Fitting a nanobody to the active-site face of glutaredoxin

This face of glutaredoxin poses a mixed chemical problem: exposed aromatic rings and a proline sit among charges of both signs, so a binder has to cover a greasy patch while accommodating its polar neighbours. Nothing here is measured, and both structures and outcomes are computed predictions.

The target: MAKVEIYTTPFCPYCERAKALLARKGIAFEEKDAPHGSQARRDAIERSGGRTTVPQIFIDGRAVGGSDDLAALERAGKLDALLTGQSGSP

The starting nanobody: EVQLVESGGGLVQPGGSLTLSCAASGSTSSINVMAWYRQAPGKKRELVAGIFRDGDIFYMDSVKGRFTISRDNAKNSVYLQMNSLRAEDTAVYYCAAIGRGDDIPKYWGQGTLVTVSS

Co-folded model of the target and the binder:
């Protein structure tokens, strides 16, 4: 199973949607509290290559993007492979 | 520019029900999420439930199973059906609108008071 990290804030609808999608797939994820101005938010900006909003999702260390990006992978039928049968990570 | 108007608040006994409405007007095509927040006296404003443009719905654990969010696109309106109300649900309820790619609300209504008391 892939390692999944998600940067969030409290009371963030996009964060709740992203977490619900991961939970529906039965995937454990590490949630990192990243309110505006925190070190965790700065870490998320750096790791994503400059994206300033939450959520920011990382699968096996690679930036996937935010809630819309995760949902797009799911609609394209590509998310399961990333979470379970990741190429280069069998 | 988006305007949000809440209605439906009032006084209700524990165990009772209320339906809140939020009517959106103006440039609503920019809205991707309509959400309800609430703020009890002396507490921080907290998320309650929301509905995304594509139909995804979420509820915070404190209200799951008791509250139902729905939408009427013809009326640009979102509704919160609140059942099995408890004293801790007493708060001012705010409708909020969030754009695509934003992580905080851009527009807020003025709020509607819900009081749950014997």
């Amino acid at each position: 199973m892939a390692k999944v990290e998600i940067y969030t804030t409290p009371f963030c609808p996009y964060c709740e949607r992203a977490k619900a999608l991961l939970a529906r797939k039965g995937i454990a994820f590490e949630e990192k509290d990243a309110p505006h101005g925190s070190q965790a938010r700065r870490d998320a900006i750096e790791r994503s290559g400059g994206r300033t909003t939450v959520p920011q999702i990382f699968i096996d260390g690679r930036a996937v993007g935010g809630s819309d990006d995760l949902a797009a992978l799911e609609r394209a039928g590509k998310l399961d492979a990333l979470l379970t049968g990741q190429s280069g990570s069998p | 520019e988006v305007q949000l108007v809440e209605s439906g608040g009032g006084l209700v006994q524990p165990g009772g029900s209320l339906t809140l409405s939020c009517a959106a007007s103006g440039s609503t095509s920019s809205i991707n999420v309509m959400a309800w927040y609430r703020q009890a006296p002396g507490k921080k404003r907290e998320l309650v439930a929301g509905i995304f443009r594509d139909g995804d719905i979420f509820y915070m654990d404190s209200v799951k199973g008791r509250f139902t969010i729905s939408r009427d696109n013809a009326k640009n309106s979102v509704y919160l059906q609140m059942n099995s109300l408890r004293a801790e649900d007493t708060a001012v309820y705010y409708c909020a609108a969030i754009g695509r790619g934003d992580d905080i609300p851009k527009y807020w209504g003025q709020g509607t008071l819900v009081t749950v008391s014997s």

Numbering is sequential along each chain, with no antibody scheme. At the start, the binder's Val33, Leu47, Phe52, Phe58 and Ile98 surround target Pro13, while binder Asp54, Arg100 and Asp103 pair with target Arg17, Asp68 and Arg41, respectively. Each step modifies the running best, and only improvements are carried forward.

Introduced into the starting design, R100D in CDR3 produces a predicted loss in binding. The salt bridge to target Asp68 disappears, as does the hydrogen bond from binder Asn32 to target Tyr14. An acid is probably a poor neighbour for the arginine's former partner.

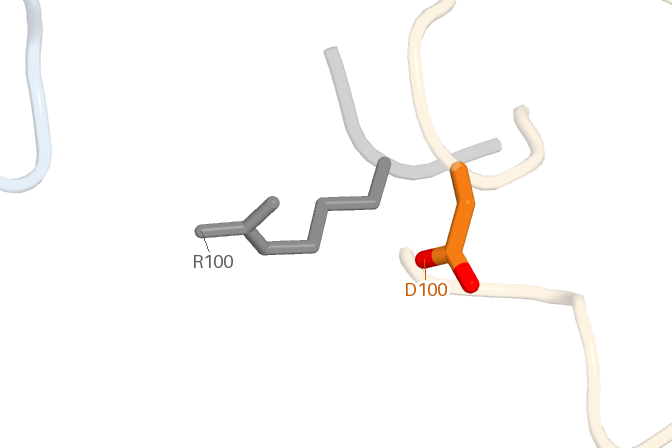
R100D with the old binder laid onto the new pose, the old side chain gray and the new orange; target residues, blue in other close-ups, are too distant to draw. The close-ups each come from a single predicted structure, whose polar contacts are dashed; the text counts only contacts that most of the models share.

Upon R100A, the complex is predicted to form less readily. Alanine also gives up the bridge to target Asp68, without adding a negative charge, which suggests that losing the arginine is a cost in itself.

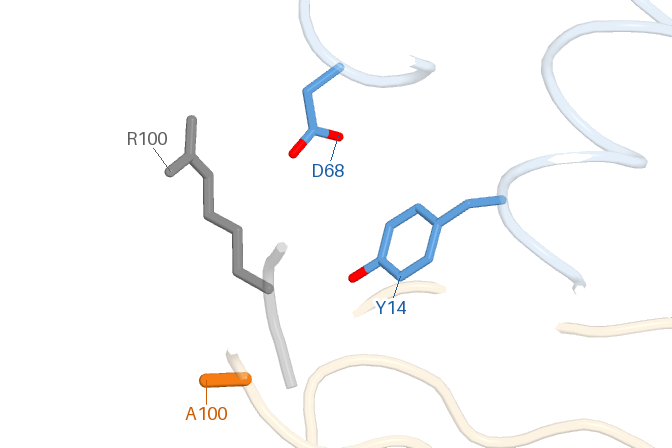
R100A with target Tyr14 and Asp68.

The modelled interaction of the D56Q variant loses strength against the running best. This CDR2 aspartate rests against target Arg17, whereas glutamine only grazes it, and framework contacts around target Phe11 shift. A negative charge plausibly suits the arginine better than a neutral amide does.

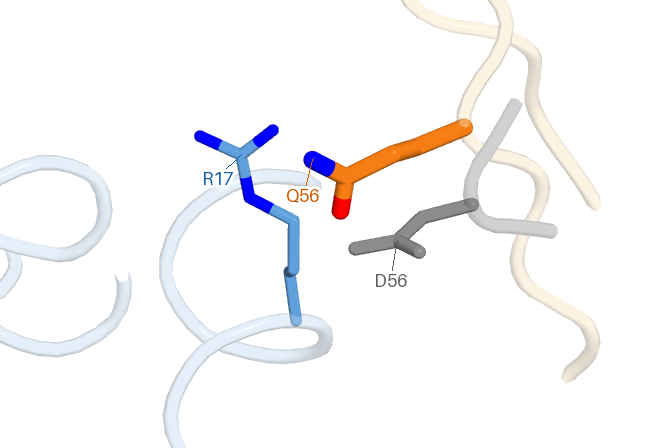
D56Q with target Arg17.

D103E, in CDR3, is predicted to stabilize the complex. Glutamate keeps the salt bridge to target Arg41 and the hydrogen bond to the backbone of target Val54, though it leaves neighbouring Thr53. Its extra methylene may let the carboxylate reach the same partners more comfortably. The mutation joins the running best.

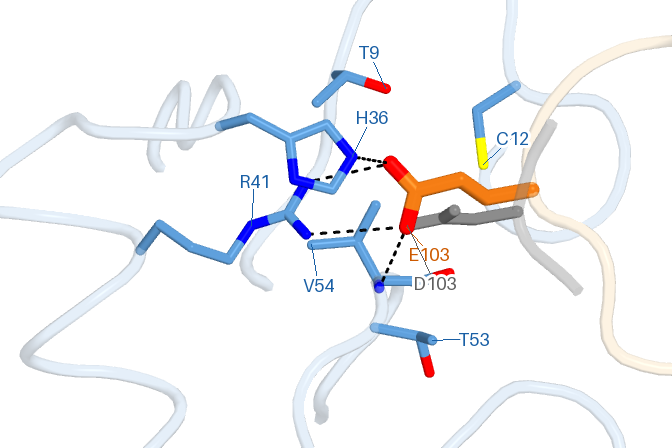
D103E with target His36, Arg41, Thr53 and Val54.

Introduced into the running best, F58N in CDR2 lowers predicted binding. The ring lies against target Pro13 and Glu16; asparagine instead hydrogen-bonds to that proline's backbone, and binder Met60 loses touch with the glutamate. The polar bond apparently does not repay the lost packing.

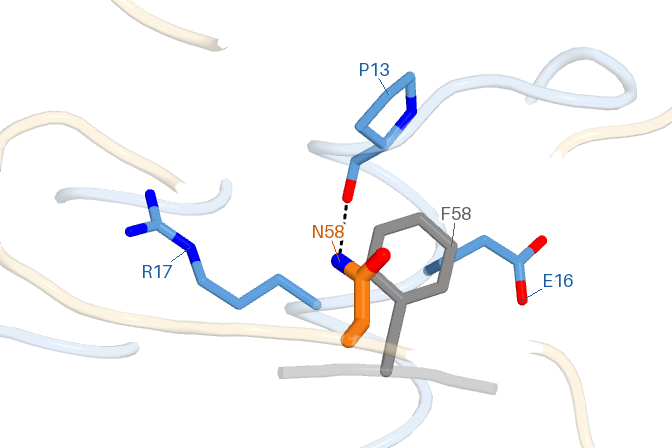
F58N with target Pro13, Glu16 and Arg17.

Upon G99L in CDR3, the complex is expected to form less readily. Glycine only brushes target Tyr14 in the running best, and leucine finds no steady partner. The contacts do not explain the loss, though the loop may need glycine's backbone freedom.

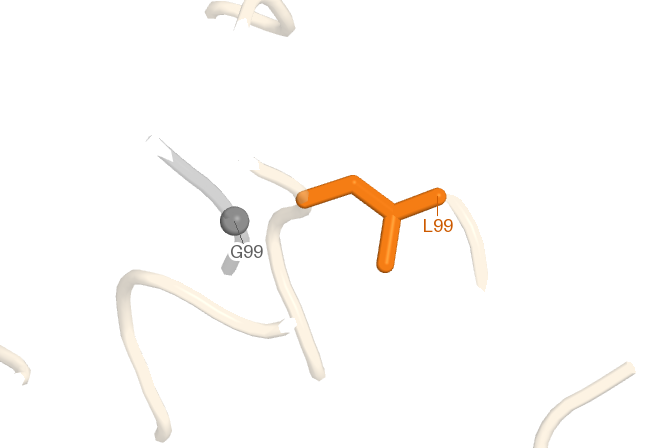
G99L, with no target residue close enough to draw.

The variant combining F58W and R100W loses predicted strength against the running best. Binder Trp58 still meets target Glu16 but no longer covers Pro13. Binder Arg100, which in this model only skims target Tyr14, becomes a tryptophan with no lasting contact. The cost cannot be divided between the mutations.

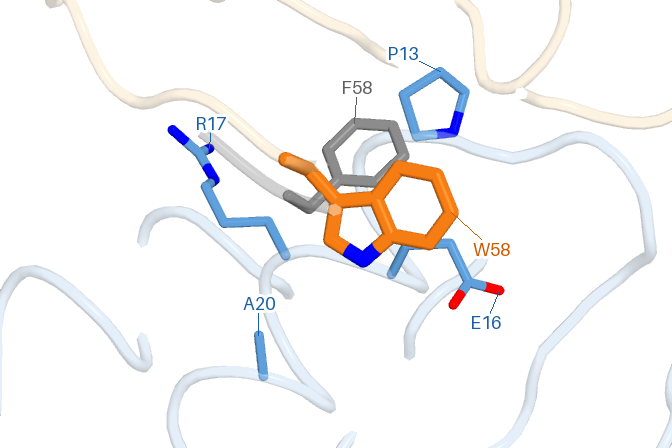
F58W with target Pro13, Glu16, Arg17 and Ala20.

F52P in CDR2 together with G101I in CDR3 destabilizes the modelled complex. Binder Phe52 spans target Pro13, Tyr14 and Arg17, while proline scarcely reaches the tyrosine, and binder Asp54 and Asp56 both let go of the arginine. Binder Ile101 has no steady partner. The missing ring is a plausible cause, but either mutation could reshape its loop.

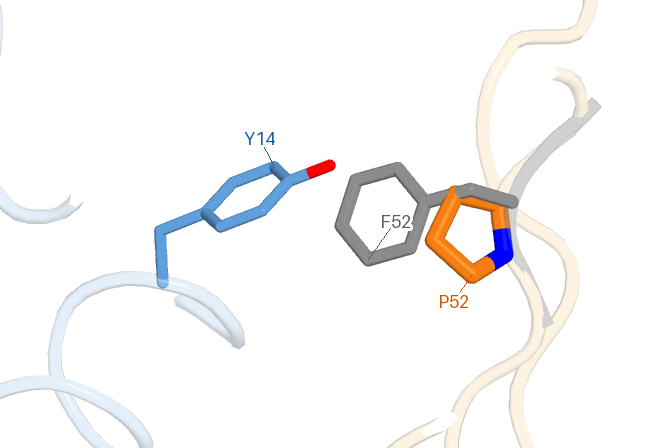
F52P with target Tyr14, the old binder laid onto the new pose.

Introduced into the running best, I104D in CDR3 produces a large predicted gain in binding. Isoleucine makes no steady contact, whereas aspartate hydrogen-bonds to target His36. Binder Glu103 also picks up target Thr53, although binder Ile98 slips off target Pro13. The likely benefit is that an idle hydrophobic side chain becomes a polar one with a partner. I104D is carried forward with D103E.

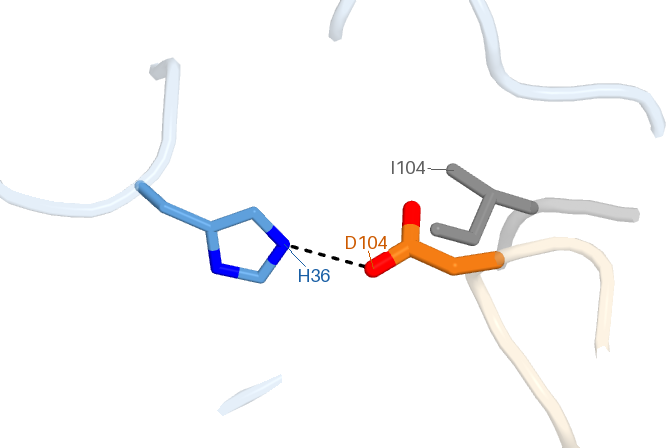
I104D with target His36.

Upon F52W plus G99Y, the complex is predicted to form far less readily. Tryptophan touches the same target residues as phenylalanine, and binder Tyr99 engages nothing steadily. Around them, binder Val33 loses target Pro13 and binder Asp54 loses its bridge to target Arg17. Added bulk at either position may disturb the fit.

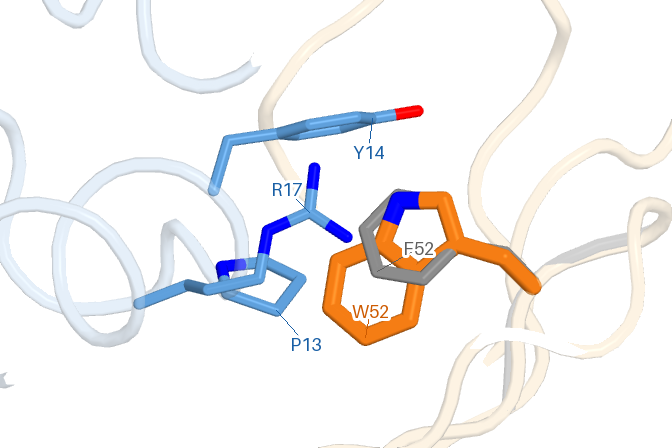
F52W with target Pro13, Tyr14 and Arg17, the old binder laid onto the new pose.

The computed interaction of the variant carrying F52V and E103Q is much weaker than that of the running best. Valine retains target Arg17 but misses Pro13 and Tyr14. Glutamine holds the backbone of target Val54 but cannot form the salt bridge to target Arg41. Packing and charge pairing go together, so either could be responsible.

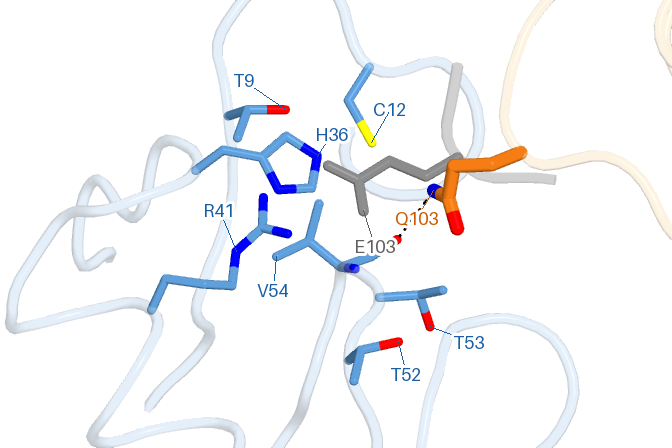
E103Q with target His36, Arg41, Thr53 and Val54.

V33I in CDR1 with D54E in CDR2 strongly destabilizes the predicted complex. Isoleucine preserves valine's contacts with target Pro13 and Tyr14, but glutamate loses the salt bridge to target Arg17 and hardly touches it. That points toward acid length at binder position 54, although the larger isoleucine may also contribute.

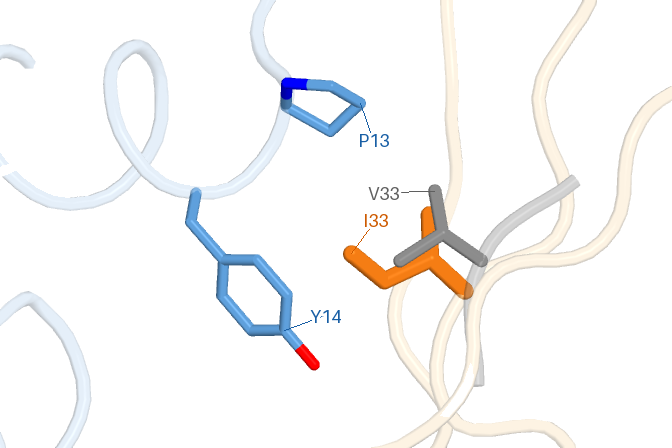
V33I with target Pro13 and Tyr14.

Introduced together, F52Y and G99M produce a large loss in predicted binding. Tyrosine keeps target Tyr14 and Arg17 but leaves Pro13, and methionine makes no stable contact. Binder Val33 again loses the target proline, and binder Asp54 its salt bridge. Since replacing binder Gly99 is already unfavorable with leucine, the added hydroxyl cannot be singled out.

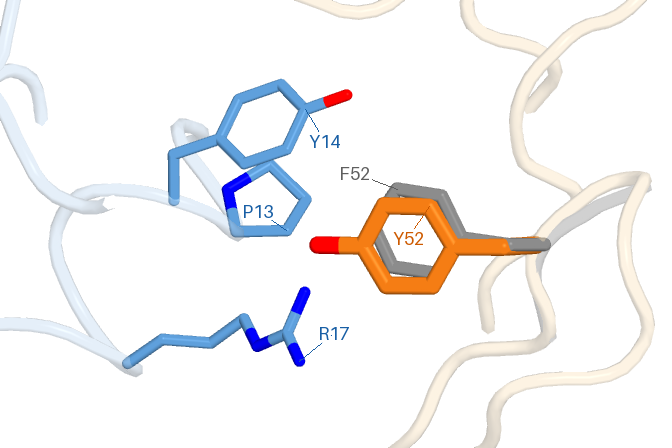
F52Y with target Pro13, Tyr14 and Arg17, the old binder laid onto the new pose.

Upon T28I in CDR1, the modelled complex forms about as readily as before. Neither side chain has a steady contact with the target, which fits a position outside the interface. The running best keeps threonine.

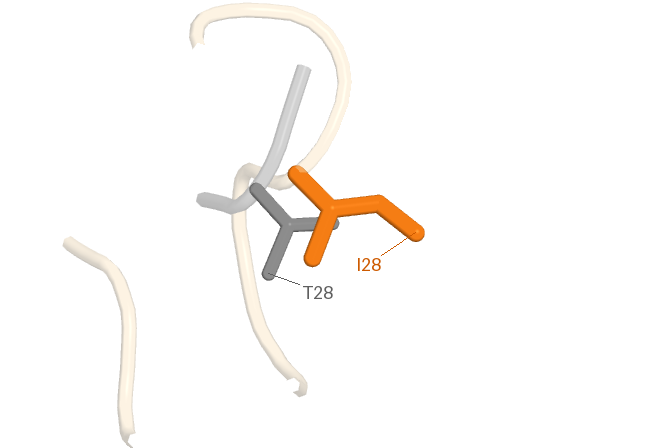
T28I, with no target residue close enough to draw.

The variant with N32D in CDR1 and I98L in CDR3 gains predicted strength over the running best. Aspartate keeps the hydrogen bond to target Tyr14, and leucine settles against target Pro13, which isoleucine only grazes at this stage. A charged acceptor for the tyrosine hydroxyl, a better-shaped hydrophobe, or both could account for the gain. Both mutations are kept.

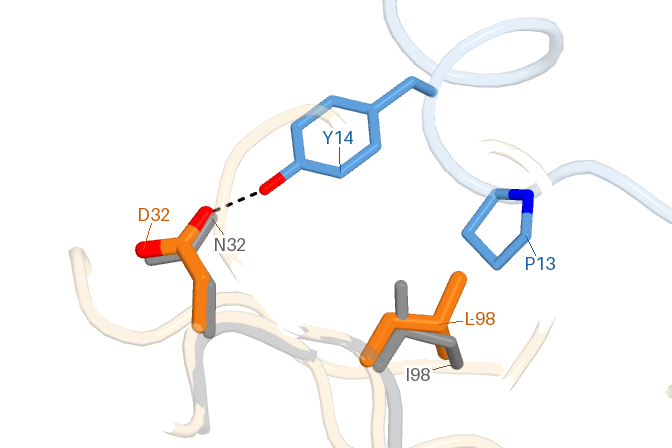
N32D and I98L with target Pro13 and Tyr14.

E103Q on its own is predicted to destabilize the complex greatly. Glutamine still touches target Thr53 and bonds to the Val54 backbone, but loses the salt bridge to target Arg41 and the hydrogen bond that glutamate now makes to target His36. Binder Asp104 loses that histidine too. With side-chain size nearly unchanged, the missing charge is the likely cause.

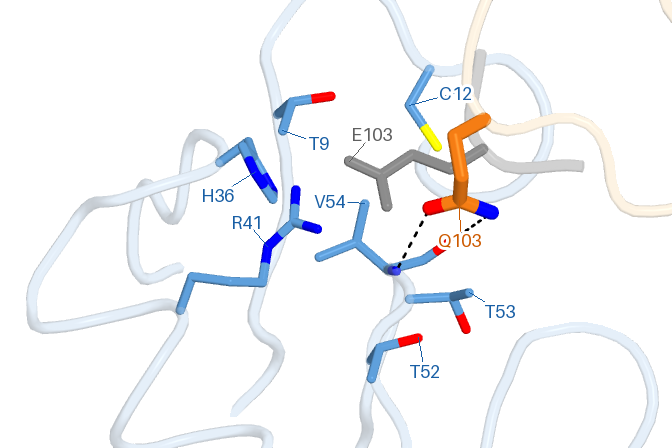
E103Q with target His36, Arg41, Thr53 and Val54.

Introduced into the current running best, F58N produces a large predicted loss in binding. This time asparagine keeps contact with target Glu16 as well as bonding to the Pro13 backbone, yet the ring's cover over that proline is gone, and binder Met60 again leaves the glutamate. A small polar residue seems a poor substitute in both backgrounds.

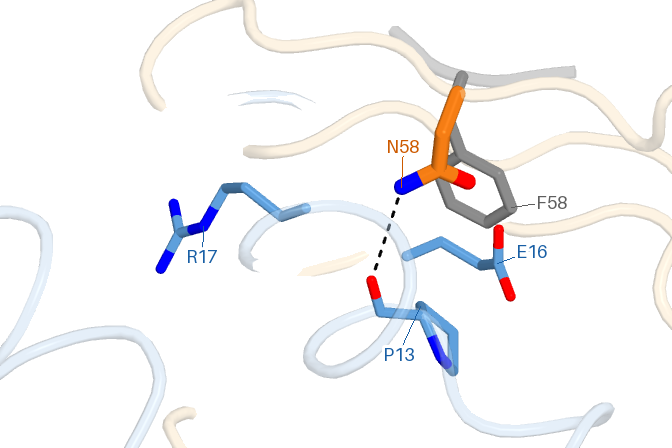
F58N with target Pro13, Glu16 and Arg17.

Upon E103N, the complex is expected to form far less readily. Asparagine preserves the contacts with target Thr53 and Val54, including the backbone hydrogen bond, but loses target Arg41 and His36. Both acids tried here make the salt bridge and both amides fare badly, so charge appears to be the main requirement.

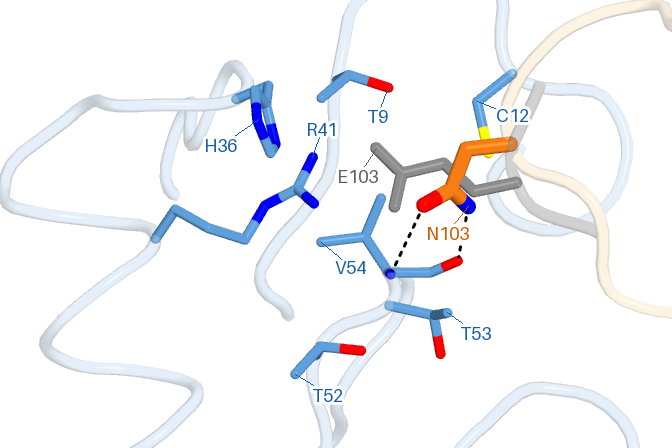
E103N with target His36, Arg41, Thr53 and Val54.

The modelled interaction of the F52N variant loses a great deal of strength against the running best. A hydrogen bond to target Tyr14 replaces the ring's broad contact with target Pro13, Tyr14 and Arg17. Binder Asp32 loses its own bond to that tyrosine, and binder Val33 comes off the proline. Because this mutation stands alone, it is the clearest sign that the ring supports the surrounding interface.

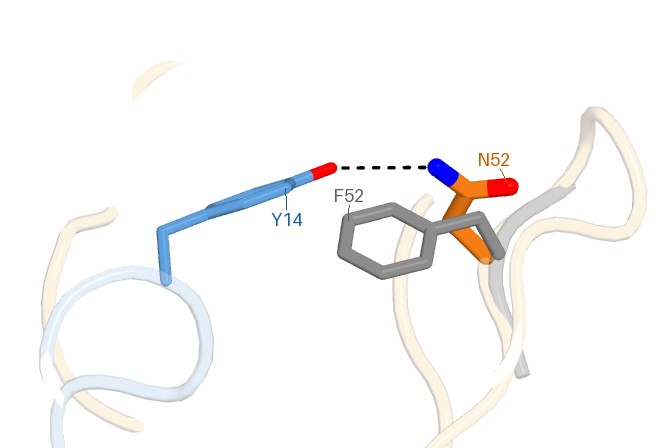
F52N with target Tyr14, the old binder laid onto the new pose.

The best design overall carries N32D, I98L, D103E and I104D. It is predicted to bind far better than the start, and its interface is modelled with confidence.

Its sequence: EVQLVESGGGLVQPGGSLTLSCAASGSTSSIDVMAWYRQAPGKKRELVAGIFRDGDIFYMDSVKGRFTISRDNAKNSVYLQMNSLRAEDTAVYYCAALGRGDEDPKYWGQGTLVTVSS

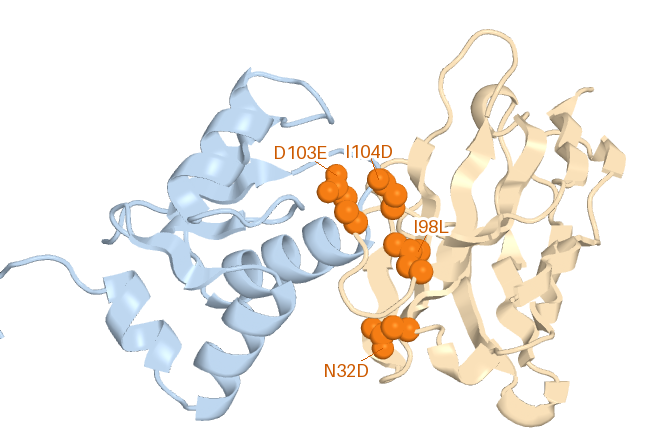
The whole final complex, target pale blue and binder pale orange, with side chains that differ from the start as orange spheres.

The predictions favor a close-fitting hydrophobic cover over target Pro13 and Tyr14, built from binder Phe52 and Phe58 with Val33, Leu47 and Leu98. Alongside it, the binder's framework residues Tyr37, Arg45 and Leu47 meet target Phe11. Every replacement tried for either binder phenylalanine is in a variant predicted to bind worse, although only the asparagines are tested alone.

Around that cover, the predictions favor acids facing the target's basic and hydrogen-bonding groups. Binder position 103 needs a carboxylate, preferably glutamate, for target Arg41, and binder Asp104 supplies a partner for target His36. Binder Asp54 and Asp56 hold target Arg17, and binder Asp32 bonds to target Tyr14. The charge preference reverses at binder position 100, where arginine pairs with target Asp68.

The models argue against neutralizing the acids at binder positions 56 and 103, removing the arginine at 100, trading ring packing for a lone hydrogen bond, or putting a bulky side chain in place of Gly99. Even conservative swaps need checking site by site: lengthening aspartate to glutamate improves predicted binding at position 103, while at 54, alongside V33I, it comes with a lost salt bridge and a large predicted loss.